Target, acyl carrier protein: MSSSTEKRIKKIISEQLGIKQENIVNTDVFTKDLGADSLDTVELVMALEEEFDTEISDENAEKITTVQEAINYFNNFKN

Starting binder, a nanobody (VHH) numbered sequentially along its chain: QVQLVESGGGLVQAGGSLRLSCTASGYTKIFNIMAWYRQAPGKERELVAAINSAGRARYADSVKGRFTISRDNTKNTVSLQMDSLKPEDTAVYYCNARRRASGYRDKDDFWGQGTQVTVSS

Folding the sequences together gives this model.
């Protein structure tokens, strides 16, 4: 079941990595499955911080390696 | 065409400071992100710090609290203030600037030729 958070995150991933939203699977690993390099992952974290108007600590950013982990993080953060 | 030129490298004692600077020429718009990488002999090039056009910055764990990245969008300059330097920071430091076109997958990376930083114990 898609959520507003899931849709917003997939849109950002699509724009940053050039992947059609419908081809993004929640279990995808950003580097392994979506082809993100080191700078891509940094840019993605920054884009997510901007979208959700927050700062992600480096510790929490390290835990976000899959699409689902990003969704879980921002669902917990967002009301 | 786009050229990136680094400066500010050199030899410094452990605990000392250096400030690296990199200026991009041949580009009148703002790069989406600018970054510093480093490569020590026998090691792979690693991302050290990155800063986006809005001024948000992220750092490698090994340099947090010691290095500060900044940029001047009007001059297309990115700087890296390096404090509390350690021998492990010895490397060639490379400036990177990335722009993205409006289409998916359209990104261009530009690289400087590198500046040597040597930290003696």
């Amino acid at each position: 079941m898609s959520s507003s958070t899931e849709k917003r995150i997939k849109k950002i991933i699509s724009e940053q990595l050039g992947i059609k939203q419908e081809n993004i699977v929640n279990t995808d690993v950003f580097t392994k499955d979506l082809g993100a390099d080191s700078l891509d992952t940094v840019e993605l974290v920054m884009a997510l911080e901007e979208e959700f108007d927050t700062e992600i600590s480096d510790e929490n950013a390290e835990k976000i390696t899959t699409v689902q982990e990003a969704i879980n993080y921002f669902n917990n953060f967002k009301n | 065409q786009v050229q990136l030129v680094e400066s500010g490298g050199g030899l410094v004692q452990a605990g000392g400071s250096l400030r690296l600077s990199c200026t991009a020429s041949g580009y009148t718009k703002i790069f989406n992100i600018m970054a510093w990488y480093r490569q020590a002999p026998g090691k792979e090039r690693e991302l050290v710090a990155a800063i986006n056009s809005a001024g948000r910055a992220r750092y490698a764990d090994s340099v947090k609290g010691r290095f500060t990245i900044s940029r001047d969008n009007t001059k297309n300059t990115v700087s890296l203030q390096m404090d509390s330097l350690k021998p492990e920071d010895t490397a060639v430091y490379y400036c990177n600037a990335r722009r993205r076109a409006s289409g998916y997958r359209d990104k261009d990376d530009f690289w400087g030729q590198g500046t040597q930083v040597t930290v003696s114990s």

The site is largely helical and acidic. Target Leu39, Val42, Val45 and Met46 form a hydrophobic patch among the carboxylates of Asp37, Asp40, Glu43, Glu49, Glu50 and Asp58, with Ser14 to Gly18 along one edge. No binder here has been made or assayed, so all structures and outcomes are computed.

## Step 1: R56Y and R58I

In terms of predicted binding, R56Y with R58I is a large step backward from the starting design. Both CDR2 arginines originally form salt bridges with target Glu49, and Arg58 also pairs with target Asp58. The variant has no reliable pose, plausibly because neither replacement complements these charges.

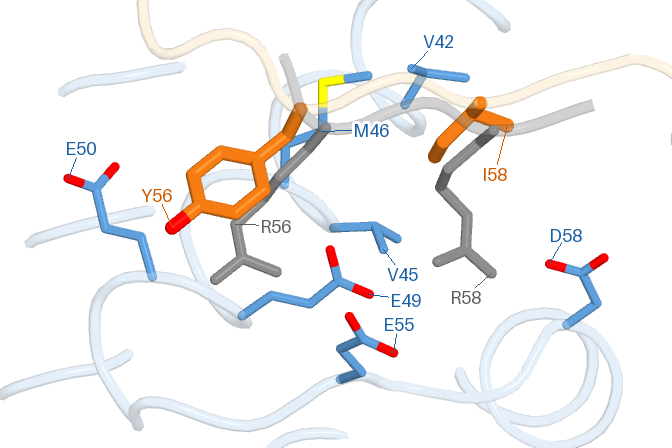
R56Y and R58I near target Met46, Glu49 and Asp58, with old side chains gray, new ones orange and target residues blue. These views use one predicted model apiece and draw its polar contacts as dashes; the description keeps to bonds found in a majority of the models.

## Step 2: R100K and Y104L

R100K with Y104L in CDR3 has a roughly neutral influence on modelled binding. Lysine reproduces the arginine's salt bridges to target Asp40 and Glu43 and its hydrogen bond to the Gln16 backbone, while either residue at 104 only grazes the target. The starting sequence remains the working design.

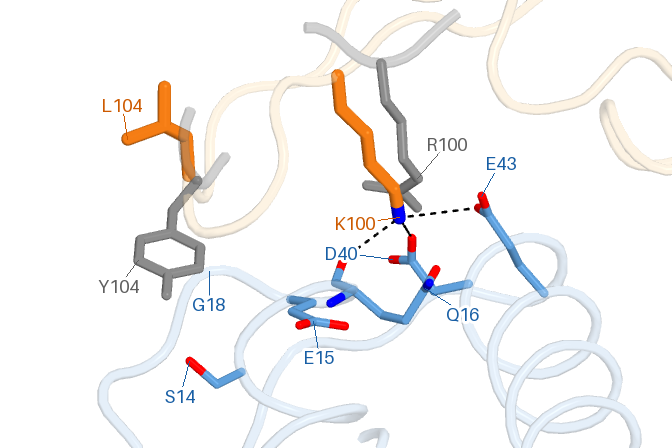
R100K and Y104L beside target Gln16, Gly18, Asp40 and Glu43.

## Step 3: I33G and A35L

The expected effect of I33G with A35L on affinity is strongly detrimental. In the working design, CDR1 Ile33 rests against target Leu39, Glu43 and Met46, and Ala35 skims Leu39. No dependable pose emerges; glycine may leave a cavity, or leucine may crowd the interface.

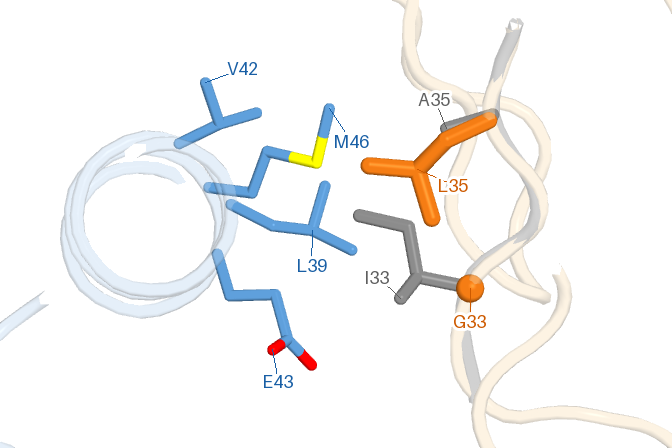
I33G and A35L, overlaid on the earlier pose, near target Leu39, Glu43 and Met46.

## Step 4: R56W

With R56W, predicted binding goes down. Tryptophan lies against target Met46, Glu49 and Thr54, but this packing apparently does not repay the lost salt bridge to Glu49.

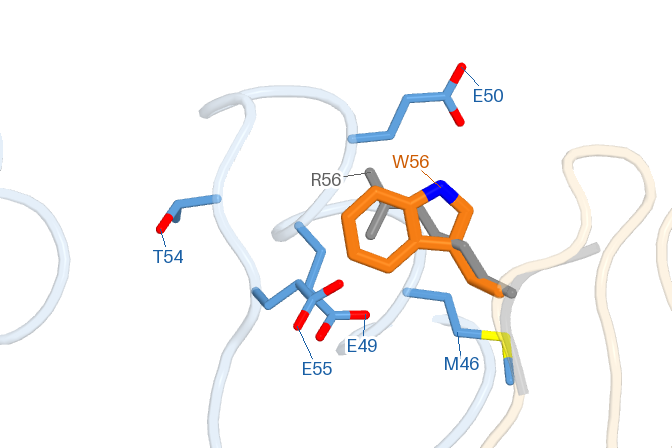
R56W near target Met46, Glu49 and Thr54.

## Step 5: R98Y and Y104S

R98Y with Y104S is expected to raise affinity, and the pair enters the working design. CDR3 Tyr98 gives up salt bridges to target Asp37, Asp40 and Glu43, instead packing against Leu39, Asp40 and Glu43 and hydrogen-bonding to Asp40. Ser104 makes only glancing contact, and binder Asn32 gains a hydrogen bond to target Glu43. A ring with a polar tip may suit this hydrophobic and acidic boundary, though neither mutation is isolated.

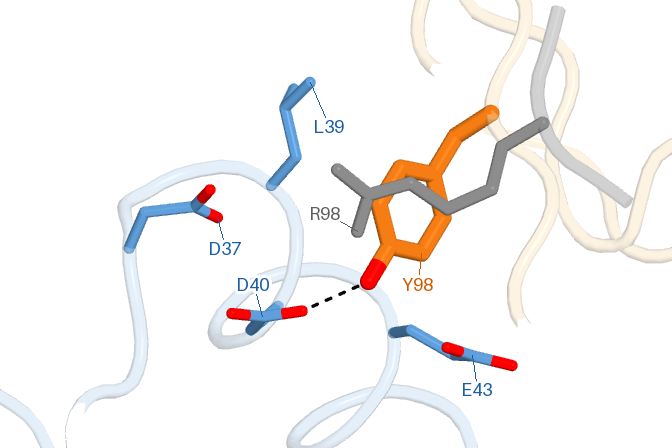
R98Y among target Asp37, Leu39, Asp40 and Glu43.

## Step 6: Y98F and S104T

Introduced together, Y98F and S104T are a predicted setback. Phenylalanine still meets target Leu39 and Glu43 but lacks the hydroxyl that bonds to Asp40. Thr104 remains peripheral, and binder Arg100 loses a hydrogen bond to the target Glu15 backbone. Either mutation could be responsible.

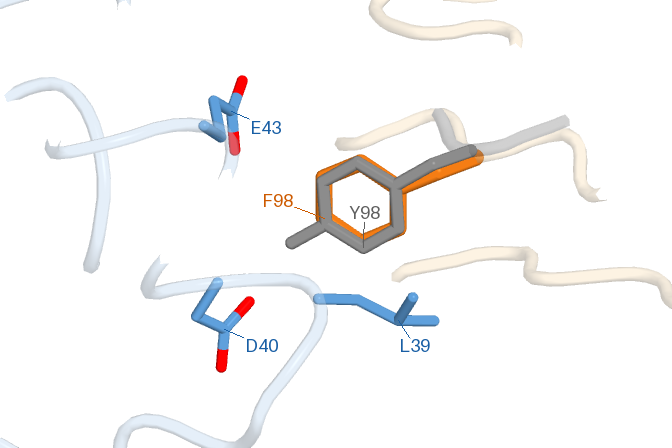
Y98F beside target Leu39, Asp40 and Glu43.

## Step 7: N52L and R56Y

For modelled binding, N52L with R56Y falls short of the working design. Both new CDR2 residues contact target Met46, and Tyr56 hydrogen-bonds to Glu49. However, Arg56's bonds to the target backbone at Glu49 and Thr54 disappear, as does binder Ile33's contact with Met46, which may outweigh the added packing.

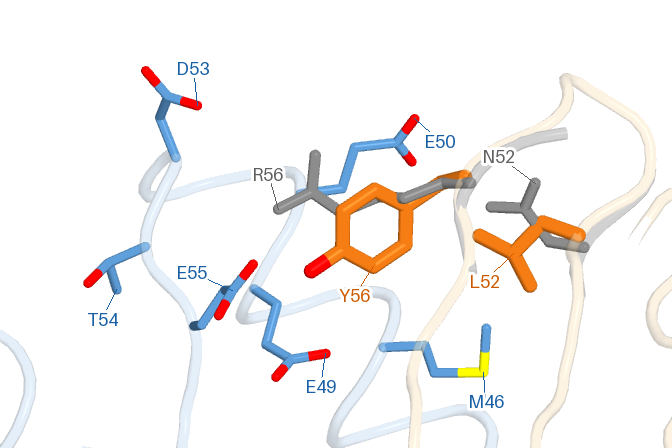
N52L and R56Y near target Met46, Glu49 and Thr54.

## Step 8: R58S

R58S strongly disfavors binding in the prediction. Arginine lies across target Val45 and Met46, pairs with Glu49 and Asp58, and hydrogen-bonds to the Ile56 backbone. Serine retains only the Met46 contact, suggesting that this position needs both reach and positive charge.

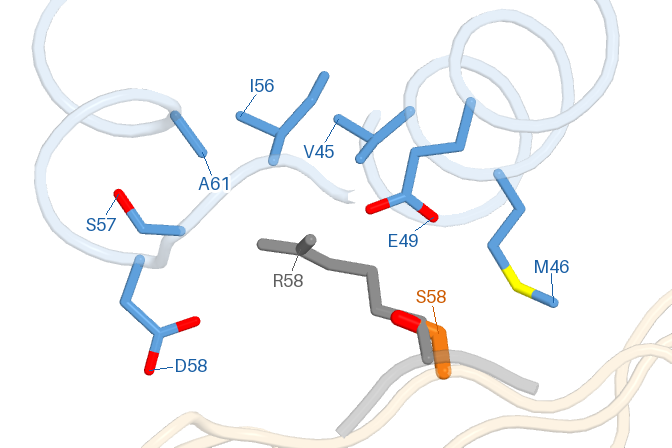
R58S near target Val45, Met46, Glu49, Ile56 and Asp58.

## Step 9: S104P

The computed effect of S104P on affinity is severely detrimental. Proline sits against target Gly18, which serine only brushes, but binder Arg100 loses its bond to the target Glu15 backbone and binder Tyr98 its packing on target Asp40. Proline's constrained backbone may reshape CDR3.

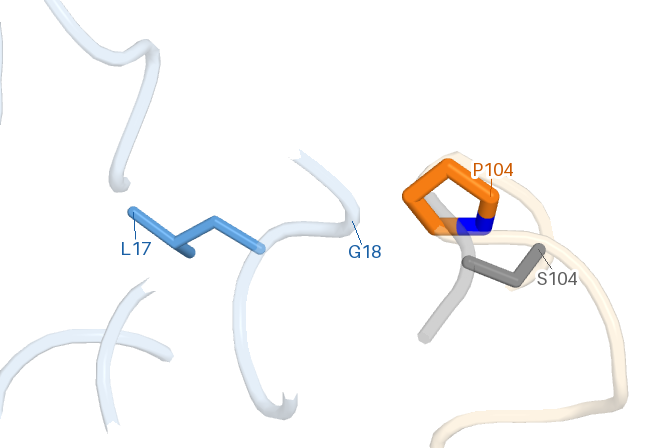
S104P beside target Leu17 and Gly18.

## Step 10: R56W

When R56W is made in the current working design, predicted binding goes up, and the mutation is kept. The indole replaces arginine's backbone hydrogen bonds with a broad contact across target Met46, Glu49, Glu50 and Asp53, plus a hydrogen bond to Glu49. Unlike in step 4, Tyr98 and Ser104 are present and Arg56 has no salt bridge to lose, which may explain the reversal.

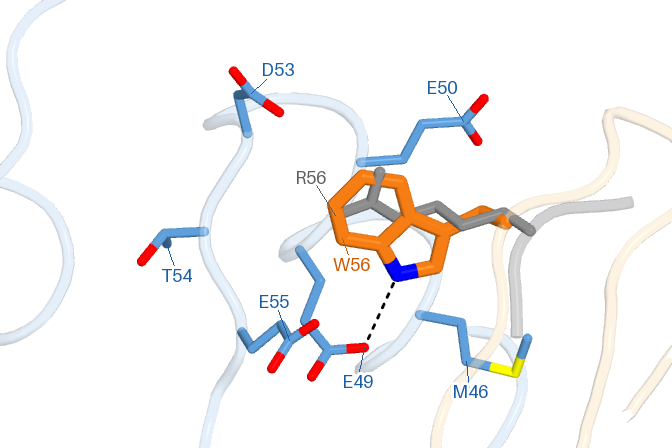
R56W near target Met46, Glu49, Glu50 and Asp53.

## Step 11: N52R and Y98R

N52R with Y98R is expected to lower affinity sharply. Arg52 turns a hydrogen bond with target Glu50 into a salt bridge, and Arg98 pairs with target Asp37, Asp40 and Glu43. Binder Asn32 loses its bond to Glu43, but the contacts do not readily explain so large a decline.

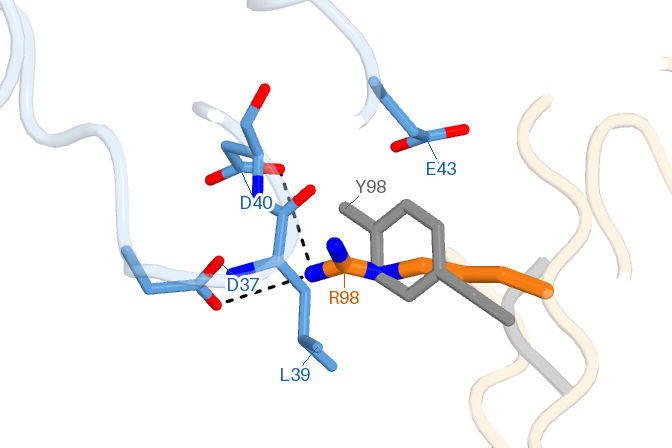
Y98R among target Asp37, Leu39, Asp40 and Glu43.

## Step 12: I33S and A54G

In this binder, I33S with A54G is a major setback for predicted binding, leaving no trustworthy pose. Ile33 had covered target Glu43 and Met46, whereas CDR2 Ala54 had hardly reached Glu50. Lost hydrophobic bulk at 33 is the likelier cause, although glycine could also loosen CDR2.

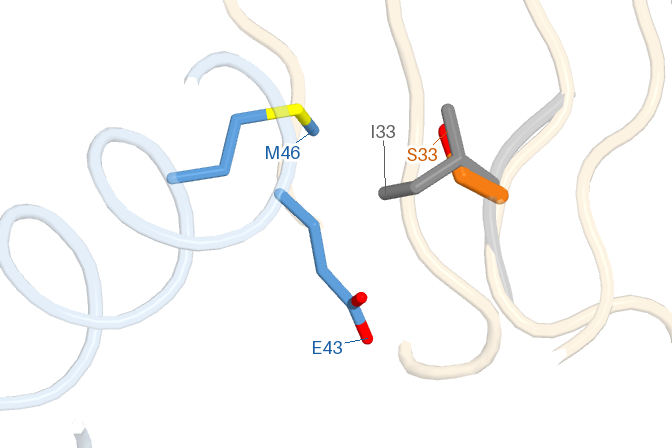
I33S, overlaid on the earlier pose, beside target Glu43 and Met46.

## Step 13: N52T and Y98F

In terms of computed binding, N52T with Y98F is a step backward. Thr52 touches target Met46 but drops the hydrogen bond to Glu50, while Phe98 loses both the bond to target Asp40 and the Leu39 contact. Each forfeits a polar partnership with a carboxylate, and their costs cannot be separated.

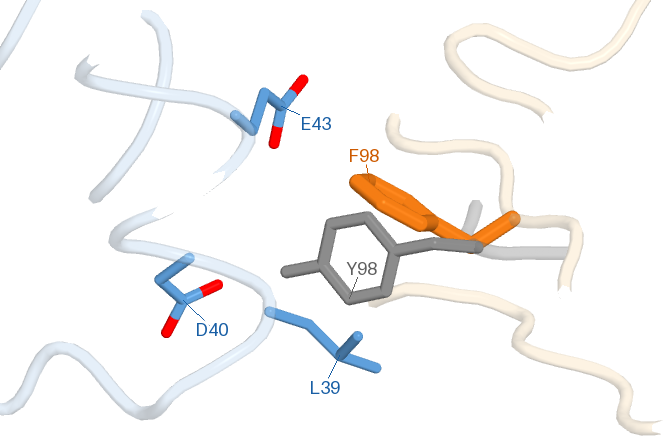
Y98F near target Leu39, Asp40 and Glu43.

## Step 14: R100Q and S102L

R100Q with S102L in CDR3 heavily disfavors modelled binding, and the variant cannot be placed with confidence. Arg100 had linked the target backbone at Glu15 and Gln16 with the Glu43 carboxylate; Ser102 had only grazed Glu15. Since lysine is tolerated in step 2, the missing charge is a reasonable suspect.

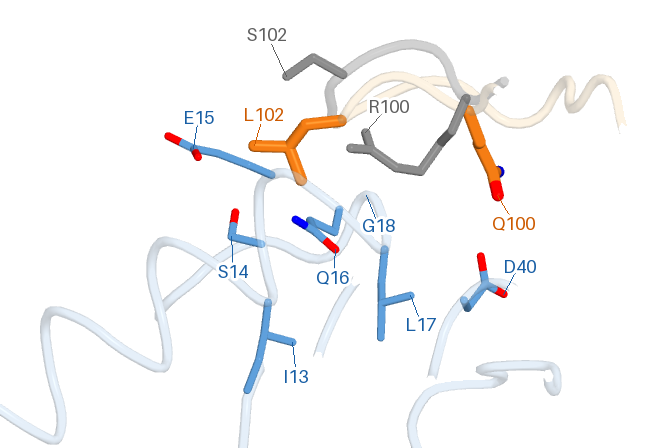
R100Q and S102L, overlaid on the earlier pose, near target Glu15, Gln16 and Asp40.

## Step 15: W56Y and Y98R

The predicted effect of W56Y with Y98R on affinity is markedly detrimental. Tyr56 keeps only a faint contact with target Met46 in place of tryptophan's broad footprint, and binder Asn52 loses its bond to target Glu50. Arg98's salt bridges to target Asp37 and Asp40 apparently cannot compensate.

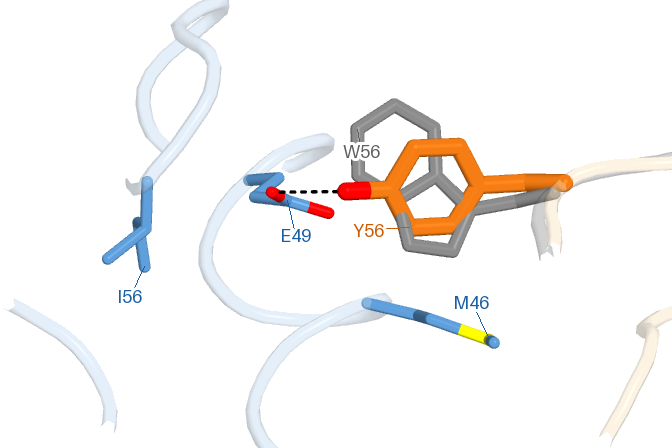
W56Y, with the old binder overlaid on the new pose, near target Met46, Glu49 and Ile56.

## Step 16: I33E

With I33E, predicted binding drops steeply and no credible pose remains. Glutamate would put a negative charge where isoleucine meets target Met46 and Glu43, probably combining poor hydrophobic packing with repulsion.

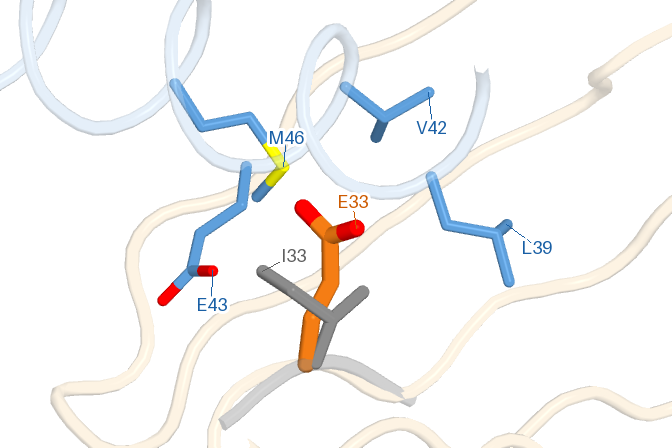
I33E, overlaid on the earlier pose, near target Leu39, Val42, Glu43 and Met46.

## Step 17: A54S and G103Y

A54S with G103Y is expected to increase affinity, and both are retained. Ser54 hydrogen-bonds to target Glu50, which alanine scarcely touches. CDR3 Tyr103 preserves glycine's backbone hydrogen bond with target Glu15 and adds packing against Ser14 and Glu15. Both extend existing contacts, and either may account for the gain.

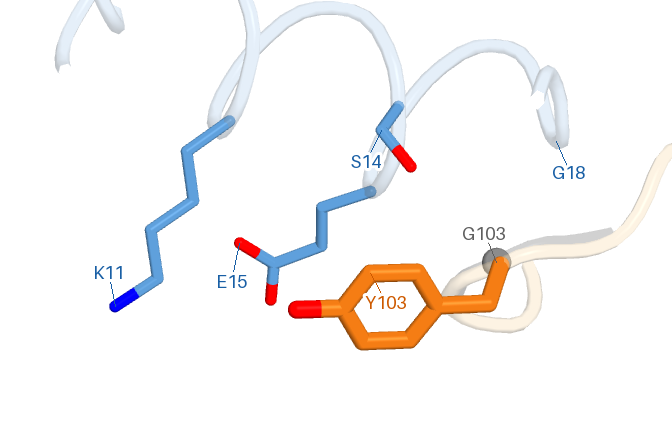
G103Y beside target Ser14 and Glu15.

## The resulting design

The best design carries A54S, R56W, R98Y, G103Y and Y104S. Its interface is modelled with confidence, and its predicted binding is far better than that of the starting binder.

Final sequence: QVQLVESGGGLVQAGGSLRLSCTASGYTKIFNIMAWYRQAPGKERELVAAINSSGWARYADSVKGRFTISRDNTKNTVSLQMDSLKPEDTAVYYCNAYRRASYSRDKDDFWGQGTQVTVSS

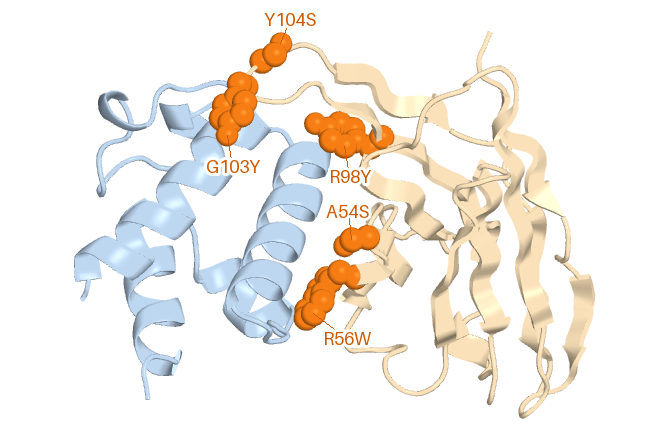
The whole final complex, with the target pale blue, the binder pale orange and side chains that differ from the start as orange spheres.

The predictions favor a binder that covers the hydrophobic patch and places hydrogen-bond donors or positive charges against the surrounding acids. Single mutations give the clearest guidance: hydrophobic Ile33 over target Met46 and Glu43, long, cationic Arg58 reaching target Glu49 and Asp58, and Trp56 across target Met46 to Asp53, the last only once Tyr98 and Ser104 are in place.

Paired mutations suggest a positive residue at binder position 100 for target Glu43, Tyr98 for target Leu39 and Asp40, compact donors at 52 and 54 for target Glu50, and Tyr103 against target Ser14 and Glu15. The models disfavor small or acidic residues at 33, shortening Arg58 and proline at 104. They also caution against adding arginines simply because the target is acidic, since extra salt bridges can accompany weaker predicted binding.